Student: The target is an anti-sigma regulatory factor, a serine/threonine protein kinase from Bacillales: MNNYEEELKLLVKKADDISRAMDMTDEIANKMGFIHYDRLFLRLVTEEACMNAYEYCQKTNQQGFWICWDHNHKDCLSIFIKHRGKKFAITPMNGTNRGLRGRGLHLIVNLMDYVQVQGCGEYVELVMTKCITQNLKEGIGY

The starting design is a 71-residue minibinder: MTIDEVKKLFEKNGYKVNKVVKISFPSDEDPNEIANLFVVISNKDGDEYLIVVEEIGDLKVSVYRKTKVPQ

Predicted complex (target, then binder):
Amino acid sequence: MNNYEEELKLLVKKADDISRAMDMTDEIANKMGFIHYDRLFLRLVTEEACMNAYEYCQKTNQQGFWICWDHNHKDCLSIFIKHRGKKFAITPMNGTNRGLRGRGLHLIVNLMDYVQVQGCGEYVELVMTKCITQNLKEGIGY
Amino acid sequence: MTIDEVKKLFEKNGYKVNKVVKISFPSDEDPNEIANLFVVISNKDGDEYLIVVEEIGDLKVSVYRKTKVPQ
């Protein structure tokens, strides 16, 4: 349990913070043992999700948003992005909602293993999870 | 385009293609049209690149990044 370690989180307010978030994702993924290609995909997905949240915060006069990493599961990395958002944020199955860019949404949904958008009061939270591909004959690559 | 056709296109332009992921979905502008995204990992002149190509009728490069790989 991670009760005694610092929470892995970053307040993203500027474009440089997005680059930092991408580097943190990559460093965490590297330490967890993700293969090279999955590290690149995790960086890309982090960027797309952060850009969407950043643009939304600019439009809605929010100073920034939080990104958090949960790697307590040995094999899975979960990335959380949280900001104030519309209470209408019902997650459509097709992902044509204006809350995410079309390209970004399709990249996130197709490169990650699990994606969920959750509403809680005034906040919306994007949860993205990718699990390590085991290096077995049957489990090699996607 | 197929993954093979995308690989050949990049190879003609001096890239060594290491991986292509093809993502197909109904176009946001016209749900009757299929759009494709290709995520391409390749090398050129000793550098590694991550490139996203959008195919919605025409081809458009929307991401072009030299990657940082601690290796």

Where do they meet?

Tutor: Binder strands lie against a mostly helical target site, including Tyr37, Leu40, Phe41 and Leu107, with charged Glu47 and Arg103 nearby. All structures and binding effects here are computed predictions, not laboratory measurements. Each mutant carries replacements in the binder and is compared with the parent sequence, the best design so far.

Student: Binder Lys19 rests against target Tyr37 and Phe41, while Glu33 has no steady contact. Which way does binding move with p.Lys19Leu and p.Glu33Leu?

Tutor: Upward, in the prediction, so both enter the parent sequence. The pose shifts: Leu19 meets target Tyr37 and Tyr142, and Leu33 has no lasting partner. Leucine may suit those aromatics, but neither replacement is isolated.

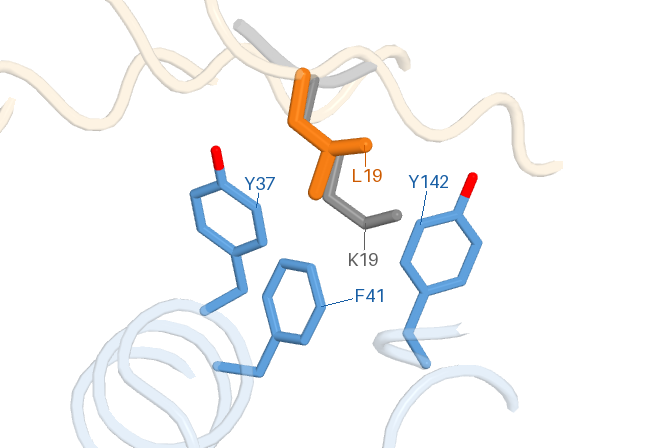
The replacement p.Lys19Leu near target Tyr37, Phe41 and Tyr142, with the old side chain gray, the new one orange and target residues blue. Only one of the repeated predictions is pictured each time, with dashes for its possible hydrogen bonds; the text follows the consensus of the predictions, so the two can differ.

Student: Binder Phe25 touches target His106, and Glu29 pairs with target Arg103. Binder Tyr64 hydrogen-bonds to target Glu48 and lies against target Arg103 and Leu107. Do p.Phe25Leu, p.Glu29Phe and p.Tyr64Arg compromise binding?

Tutor: Yes, severely, the model predicts, and no reliable pose emerges. Losing aromatic packing and a salt bridge together may be responsible.

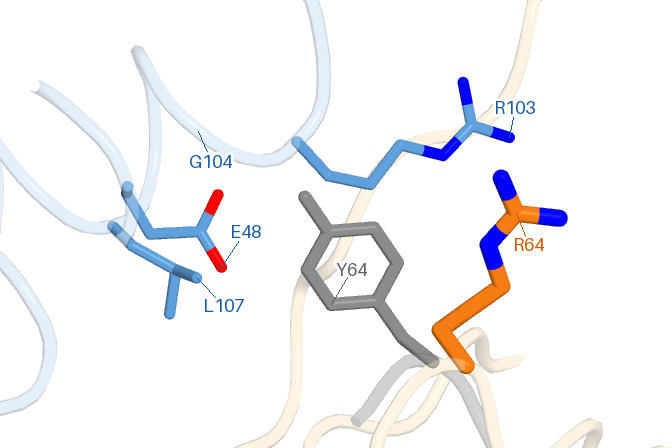
Here p.Tyr64Arg is overlaid on the earlier pose, near target Glu48, Arg103 and Leu107.

Student: Binder Val21 contacts target Phe41 and Tyr142, binder Glu48 hydrogen-bonds to target His36, and binder Pro70 touches target Arg43. Is the effect of p.Val21Ile, p.Glu48Tyr and p.Pro70Trp positive, negative or null?

Tutor: Strongly negative, as modelled. Ile21 keeps only Phe41, Tyr48 grazes His36, and Trp70 finds no steady partner. Any of these losses could contribute.

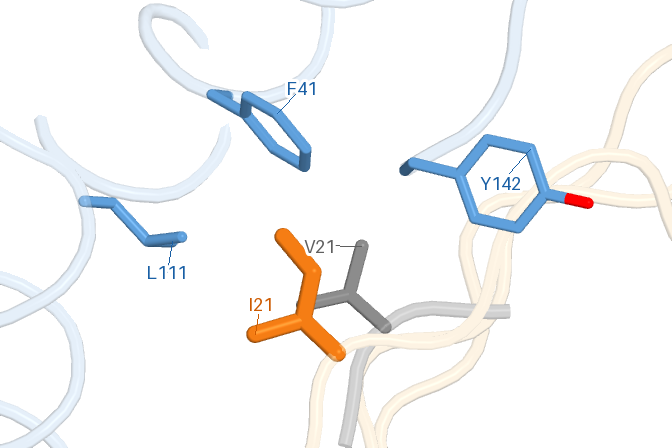
The replacement p.Val21Ile beside target Phe41, Leu111 and Tyr142.

Student: Binder loop residue Ser27 has no stable contact. What would you anticipate from p.Ser27Asp?

Tutor: Essentially no change in predicted binding. Asp27 forms a salt bridge with target Arg103, but that arginine already has acidic partners, so another may add little.

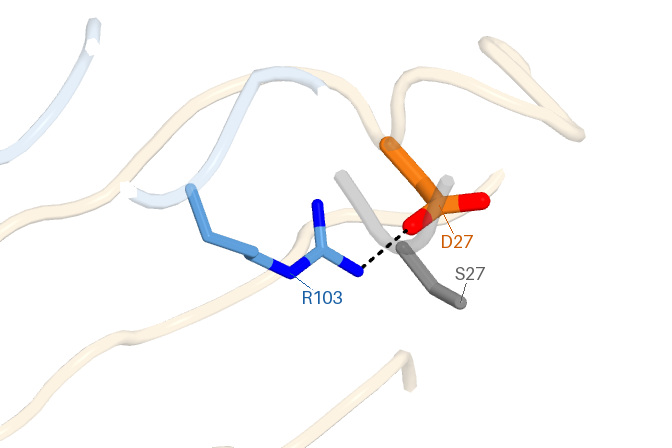
The replacement p.Ser27Asp with target Arg103.

Student: Binder Ile23 sits against target Leu107, Asn110 and Leu111, and Tyr64 against target Glu48, Arg103 and Leu107. Does a mutant with p.Ile23Val and p.Tyr64Ser at least match the parent sequence?

Tutor: No, it is predicted to fall far short. Val23 retains only Asn110, and Ser64 just brushes Arg103. Both smaller side chains probably leave hydrophobic surface uncovered.

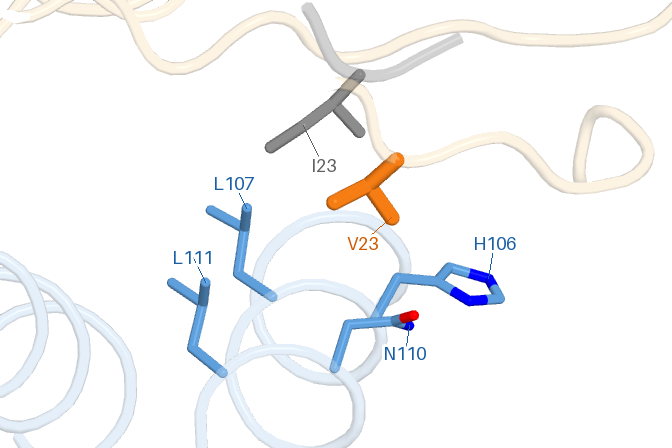
The replacement p.Ile23Val near target Leu107, Asn110 and Leu111.

Student: Binder Thr67 only skims target Glu47. Does p.Thr67Leu gain or lose affinity?

Tutor: It gains predicted affinity and joins the parent sequence. Leu67 reaches target Met22, and that hydrophobic contact plausibly outweighs the loss of binder Arg65's salt bridge to target Glu47.

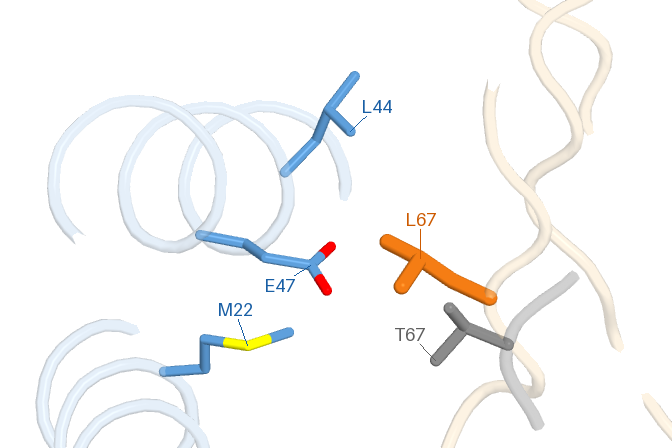
The replacement p.Thr67Leu among target Met22, Leu44 and Glu47.

Student: Binder Leu19 touches target Tyr37, while binder Glu48 and Tyr64 hydrogen-bond to target His36 and Glu48, respectively. Where does binding go with p.Leu19Ile, p.Glu48Lys and p.Tyr64Phe?

Tutor: Sharply downward, in the model. Ile19 keeps Tyr37, and Lys48 still bonds to His36. Phe64 stays against target Arg103 and Leu107 but loses target Glu48. The missing hydroxyl or the charge reversal may matter.

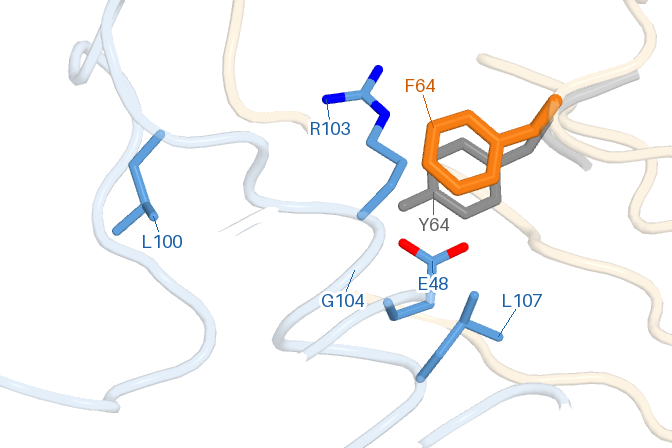
The replacement p.Tyr64Phe near target Glu48, Arg103 and Leu107.

Student: Binder Ile23 contacts target Leu107, Asn110 and Leu111. Does p.Ile23Phe compromise binding?

Tutor: Yes, predicted binding weakens. Phe23 keeps Asn110 and Leu111 but loses Leu107, suggesting that a flat ring fits less well than branched isoleucine.

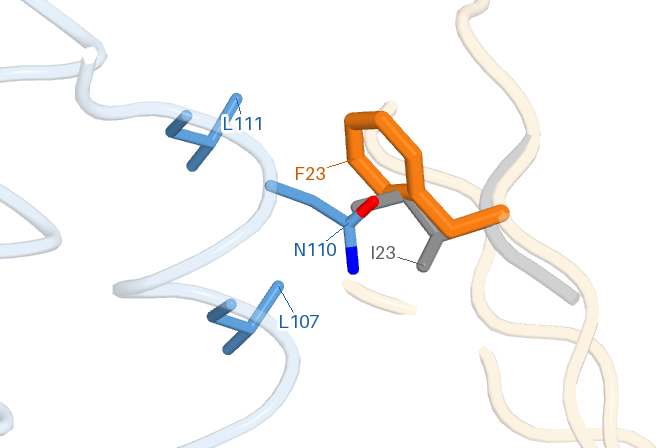
The replacement p.Ile23Phe beside target Leu107, Asn110 and Leu111.

Student: Binder Glu54 pairs with target Arg103, Ile23 touches target Leu107, and Tyr64 touches both. What sign is the effect of p.Ile23Tyr, p.Glu54Tyr and p.Tyr64Arg?

Tutor: Heavily negative in the prediction, with no dependable pose. Removing an acid and adding a positive charge beside Arg103 could be unfavorable, though the causes cannot be separated.

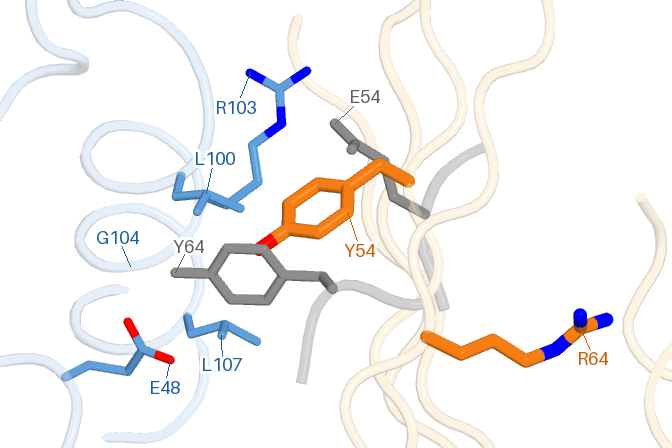
Here p.Tyr64Arg and p.Glu54Tyr are overlaid on the earlier pose, near target Glu48, Arg103 and Leu107.

Student: What would you expect from p.Ile23Met, at that same contact with target Leu107, Asn110 and Leu111?

Tutor: A decline in modelled binding. Met23 keeps those partners, although binder Leu37 loses target Arg103. Isoleucine's shape seems to matter beyond its hydrophobicity, perhaps because its branching also suits a strand.

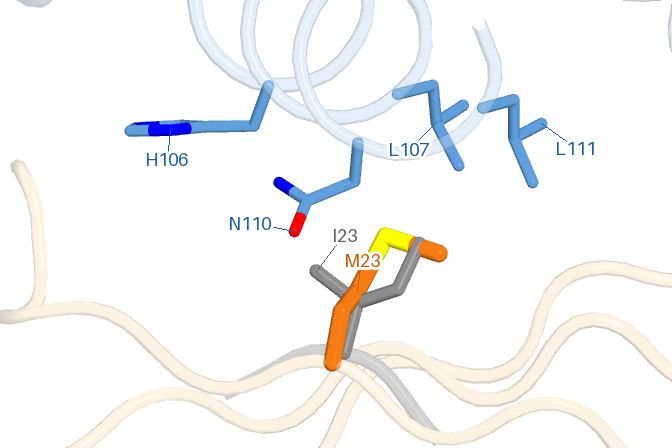
The replacement p.Ile23Met near target Leu107, Asn110 and Leu111.

Student: Binder Ile56 hardly reaches target Arg103. Is p.Ile56Gln at least as good as the parent sequence?

Tutor: Yes, it about matches it in predicted binding, but is not kept. Gln56 is just as marginal, so this position probably contributes little.

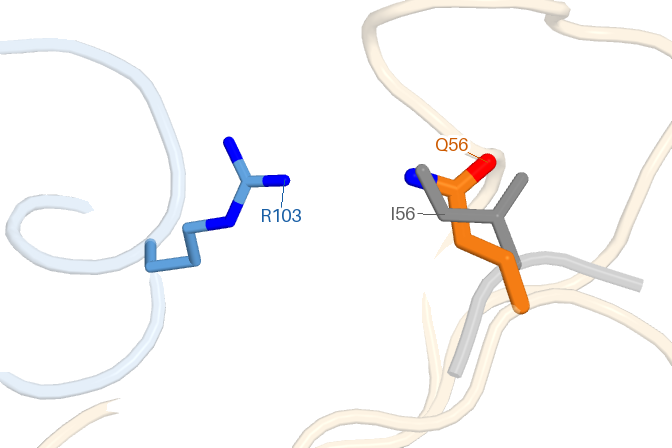
The replacement p.Ile56Gln with target Arg103.

Student: Binder Leu37 lies against target Arg103 and Leu107, binder Glu48 bonds to target His36, and binder Val69 touches target Leu40. Do p.Leu37His, p.Glu48Thr and p.Val69Ile gain or lose affinity?

Tutor: They lose much predicted affinity. His37 has no steady contact, Thr48 gives up His36, and Ile69 keeps Leu40. Binder Glu29 also loses its salt bridge to Arg103. Polar histidine may suit this hydrophobic spot poorly, but it is not tested alone.

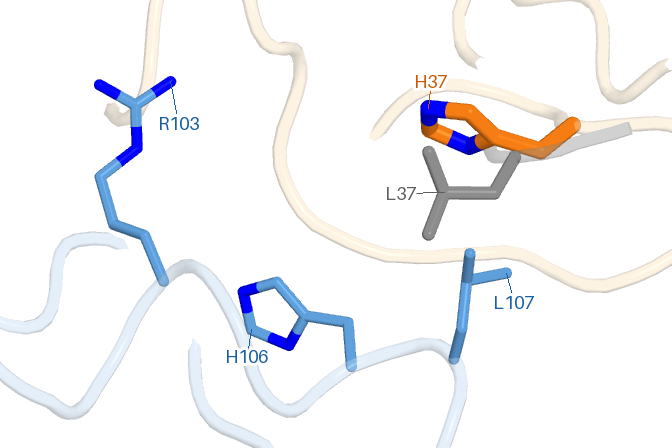
The replacement p.Leu37His near target Arg103, His106 and Leu107.

Student: Binder Asp28 grazes target Pro92, Gly102, Arg103 and His106. Which direction does binding take with p.Asp28Trp?

Tutor: It stays about flat in the model. Trp28 settles against Pro92 and Gly102, while binder Ile23 loses target Leu111, so gain and loss may cancel.

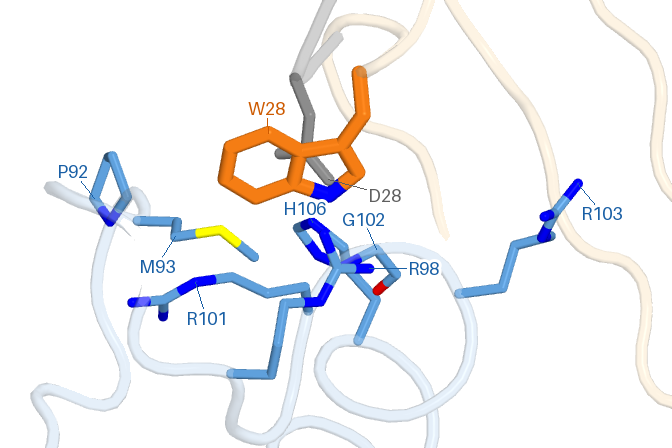
The replacement p.Asp28Trp near target Pro92, Gly102, Arg103 and His106.

Student: Binder Leu50 nestles against target Leu40 and Leu44. Does p.Leu50Phe harm binding?

Tutor: Yes, greatly, by prediction. Phe50 adds target Phe41, but binder Val52 loses target Leu44. The larger ring probably crowds a well-filled patch.

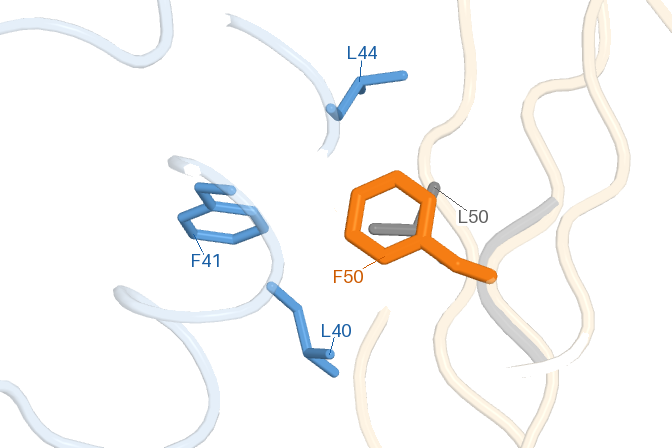
The replacement p.Leu50Phe among target Leu40, Phe41 and Leu44.

Student: Binder Ile51, Lys60 and Ser62 currently lack steady target contacts. Are p.Ile51Val, p.Lys60Glu and p.Ser62Ala together positive, negative or null?

Tutor: Positive for predicted affinity, and all three enter the parent sequence. None of the new residues holds a steady contact either, so the contacts leave the gain unexplained.

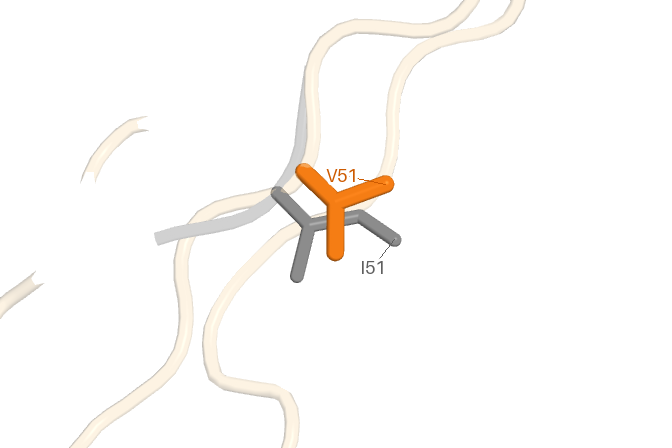
The replacement p.Ile51Val, with no target residue close enough to draw.

Student: Binder Arg65 now forms a salt bridge with target Glu48 and sits near target Arg101, a like charge. What do you anticipate from p.Arg65Gln?

Tutor: A drop in computed affinity. Gln65 touches target Leu44 and hydrogen-bonds to target Glu47 and Glu48. Those neutral bonds apparently cannot replace the charge pair.

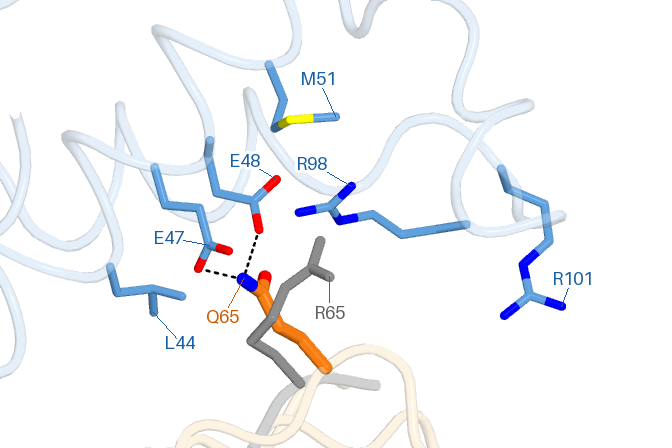
The replacement p.Arg65Gln near target Leu44, Glu47, Glu48 and Arg101.

Student: Binder Glu55 has no steady partner, and Leu67 now contacts target Met22 and Leu44. Do p.Glu55Gln and p.Leu67Met keep up with the parent sequence?

Tutor: Yes, predicted binding is about level, and neither is kept. Gln55 remains unengaged, while Met67 holds both partners and adds target Arg43. Either hydrophobic side chain seems to serve.

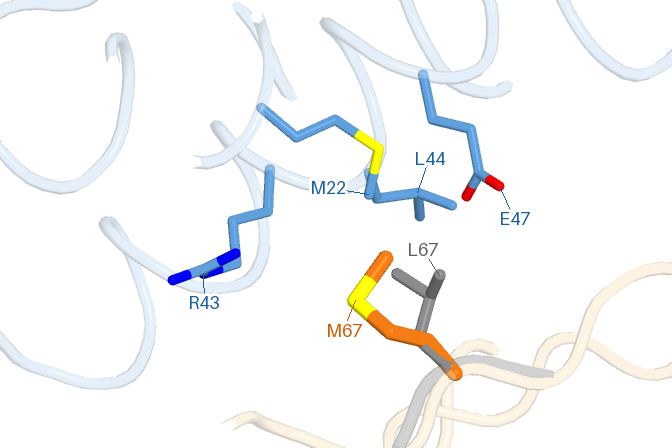
The replacement p.Leu67Met among target Met22, Arg43 and Leu44.

Student: Binder Asp28 now pairs with target Arg103 and hydrogen-bonds to target His106. Does p.Asp28Phe gain or lose affinity?

Tutor: Neither, as predicted, so Asp28 stays. Phe28 lies against target Gly102, Arg103 and His106, apparently trading polar bonds for packing of similar worth.

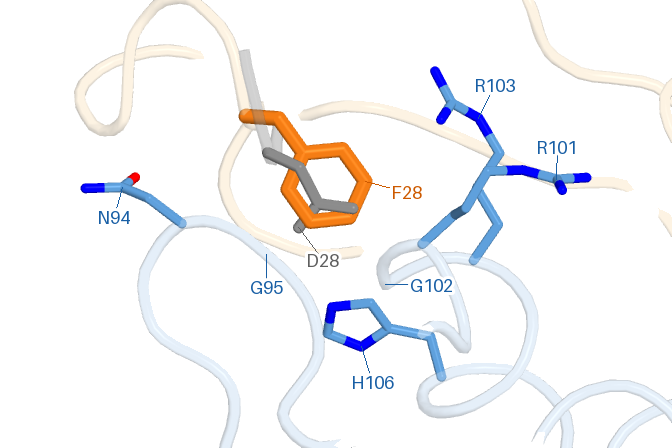
The replacement p.Asp28Phe near target Gly102, Arg103 and His106.

Student: Which design is best overall?

Tutor: The one carrying p.Lys19Leu, p.Glu33Leu, p.Ile51Val, p.Lys60Glu, p.Ser62Ala and p.Thr67Leu. It is predicted to bind far better than the start, with a confidently modelled interface: MTIDEVKKLFEKNGYKVNLVVKISFPSDEDPNLIANLFVVISNKDGDEYLVVVEEIGDLEVAVYRKLKVPQ

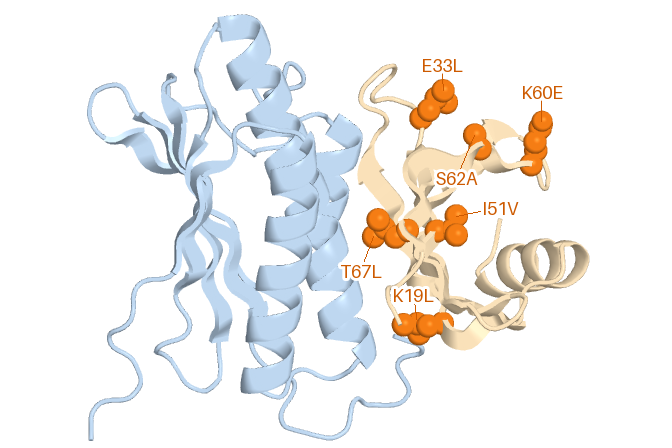
The final complex, with the target pale blue, the binder pale orange and side chains that differ from the start as orange spheres.

Student: What does this target want from a binder?

Tutor: The predictions favor a closely fitted hydrophobic face. Binder Leu19, Val39, Ile41, Leu50 and Val52 cover target Tyr37, Leu40, Phe41 and Leu44. Binder Ile23 belongs beside target Asn110 and Leu111, and leucine or methionine at binder position 67 reaches target Met22.

Around that face, they favor binder Arg65 opposite target Glu48, and the best design keeps acidic Glu29 and Glu54 by target Arg103. Binder Tyr64, Glu48 and Leu37 also look worth keeping, although they are only ever replaced in combinations. Binder positions 27, 28 and 56 appear tolerant.

The predictions argue against phenylalanine at binder position 50, phenylalanine or methionine at 23, and neutral glutamine at 65. Extra contacts alone do not ensure better predicted binding.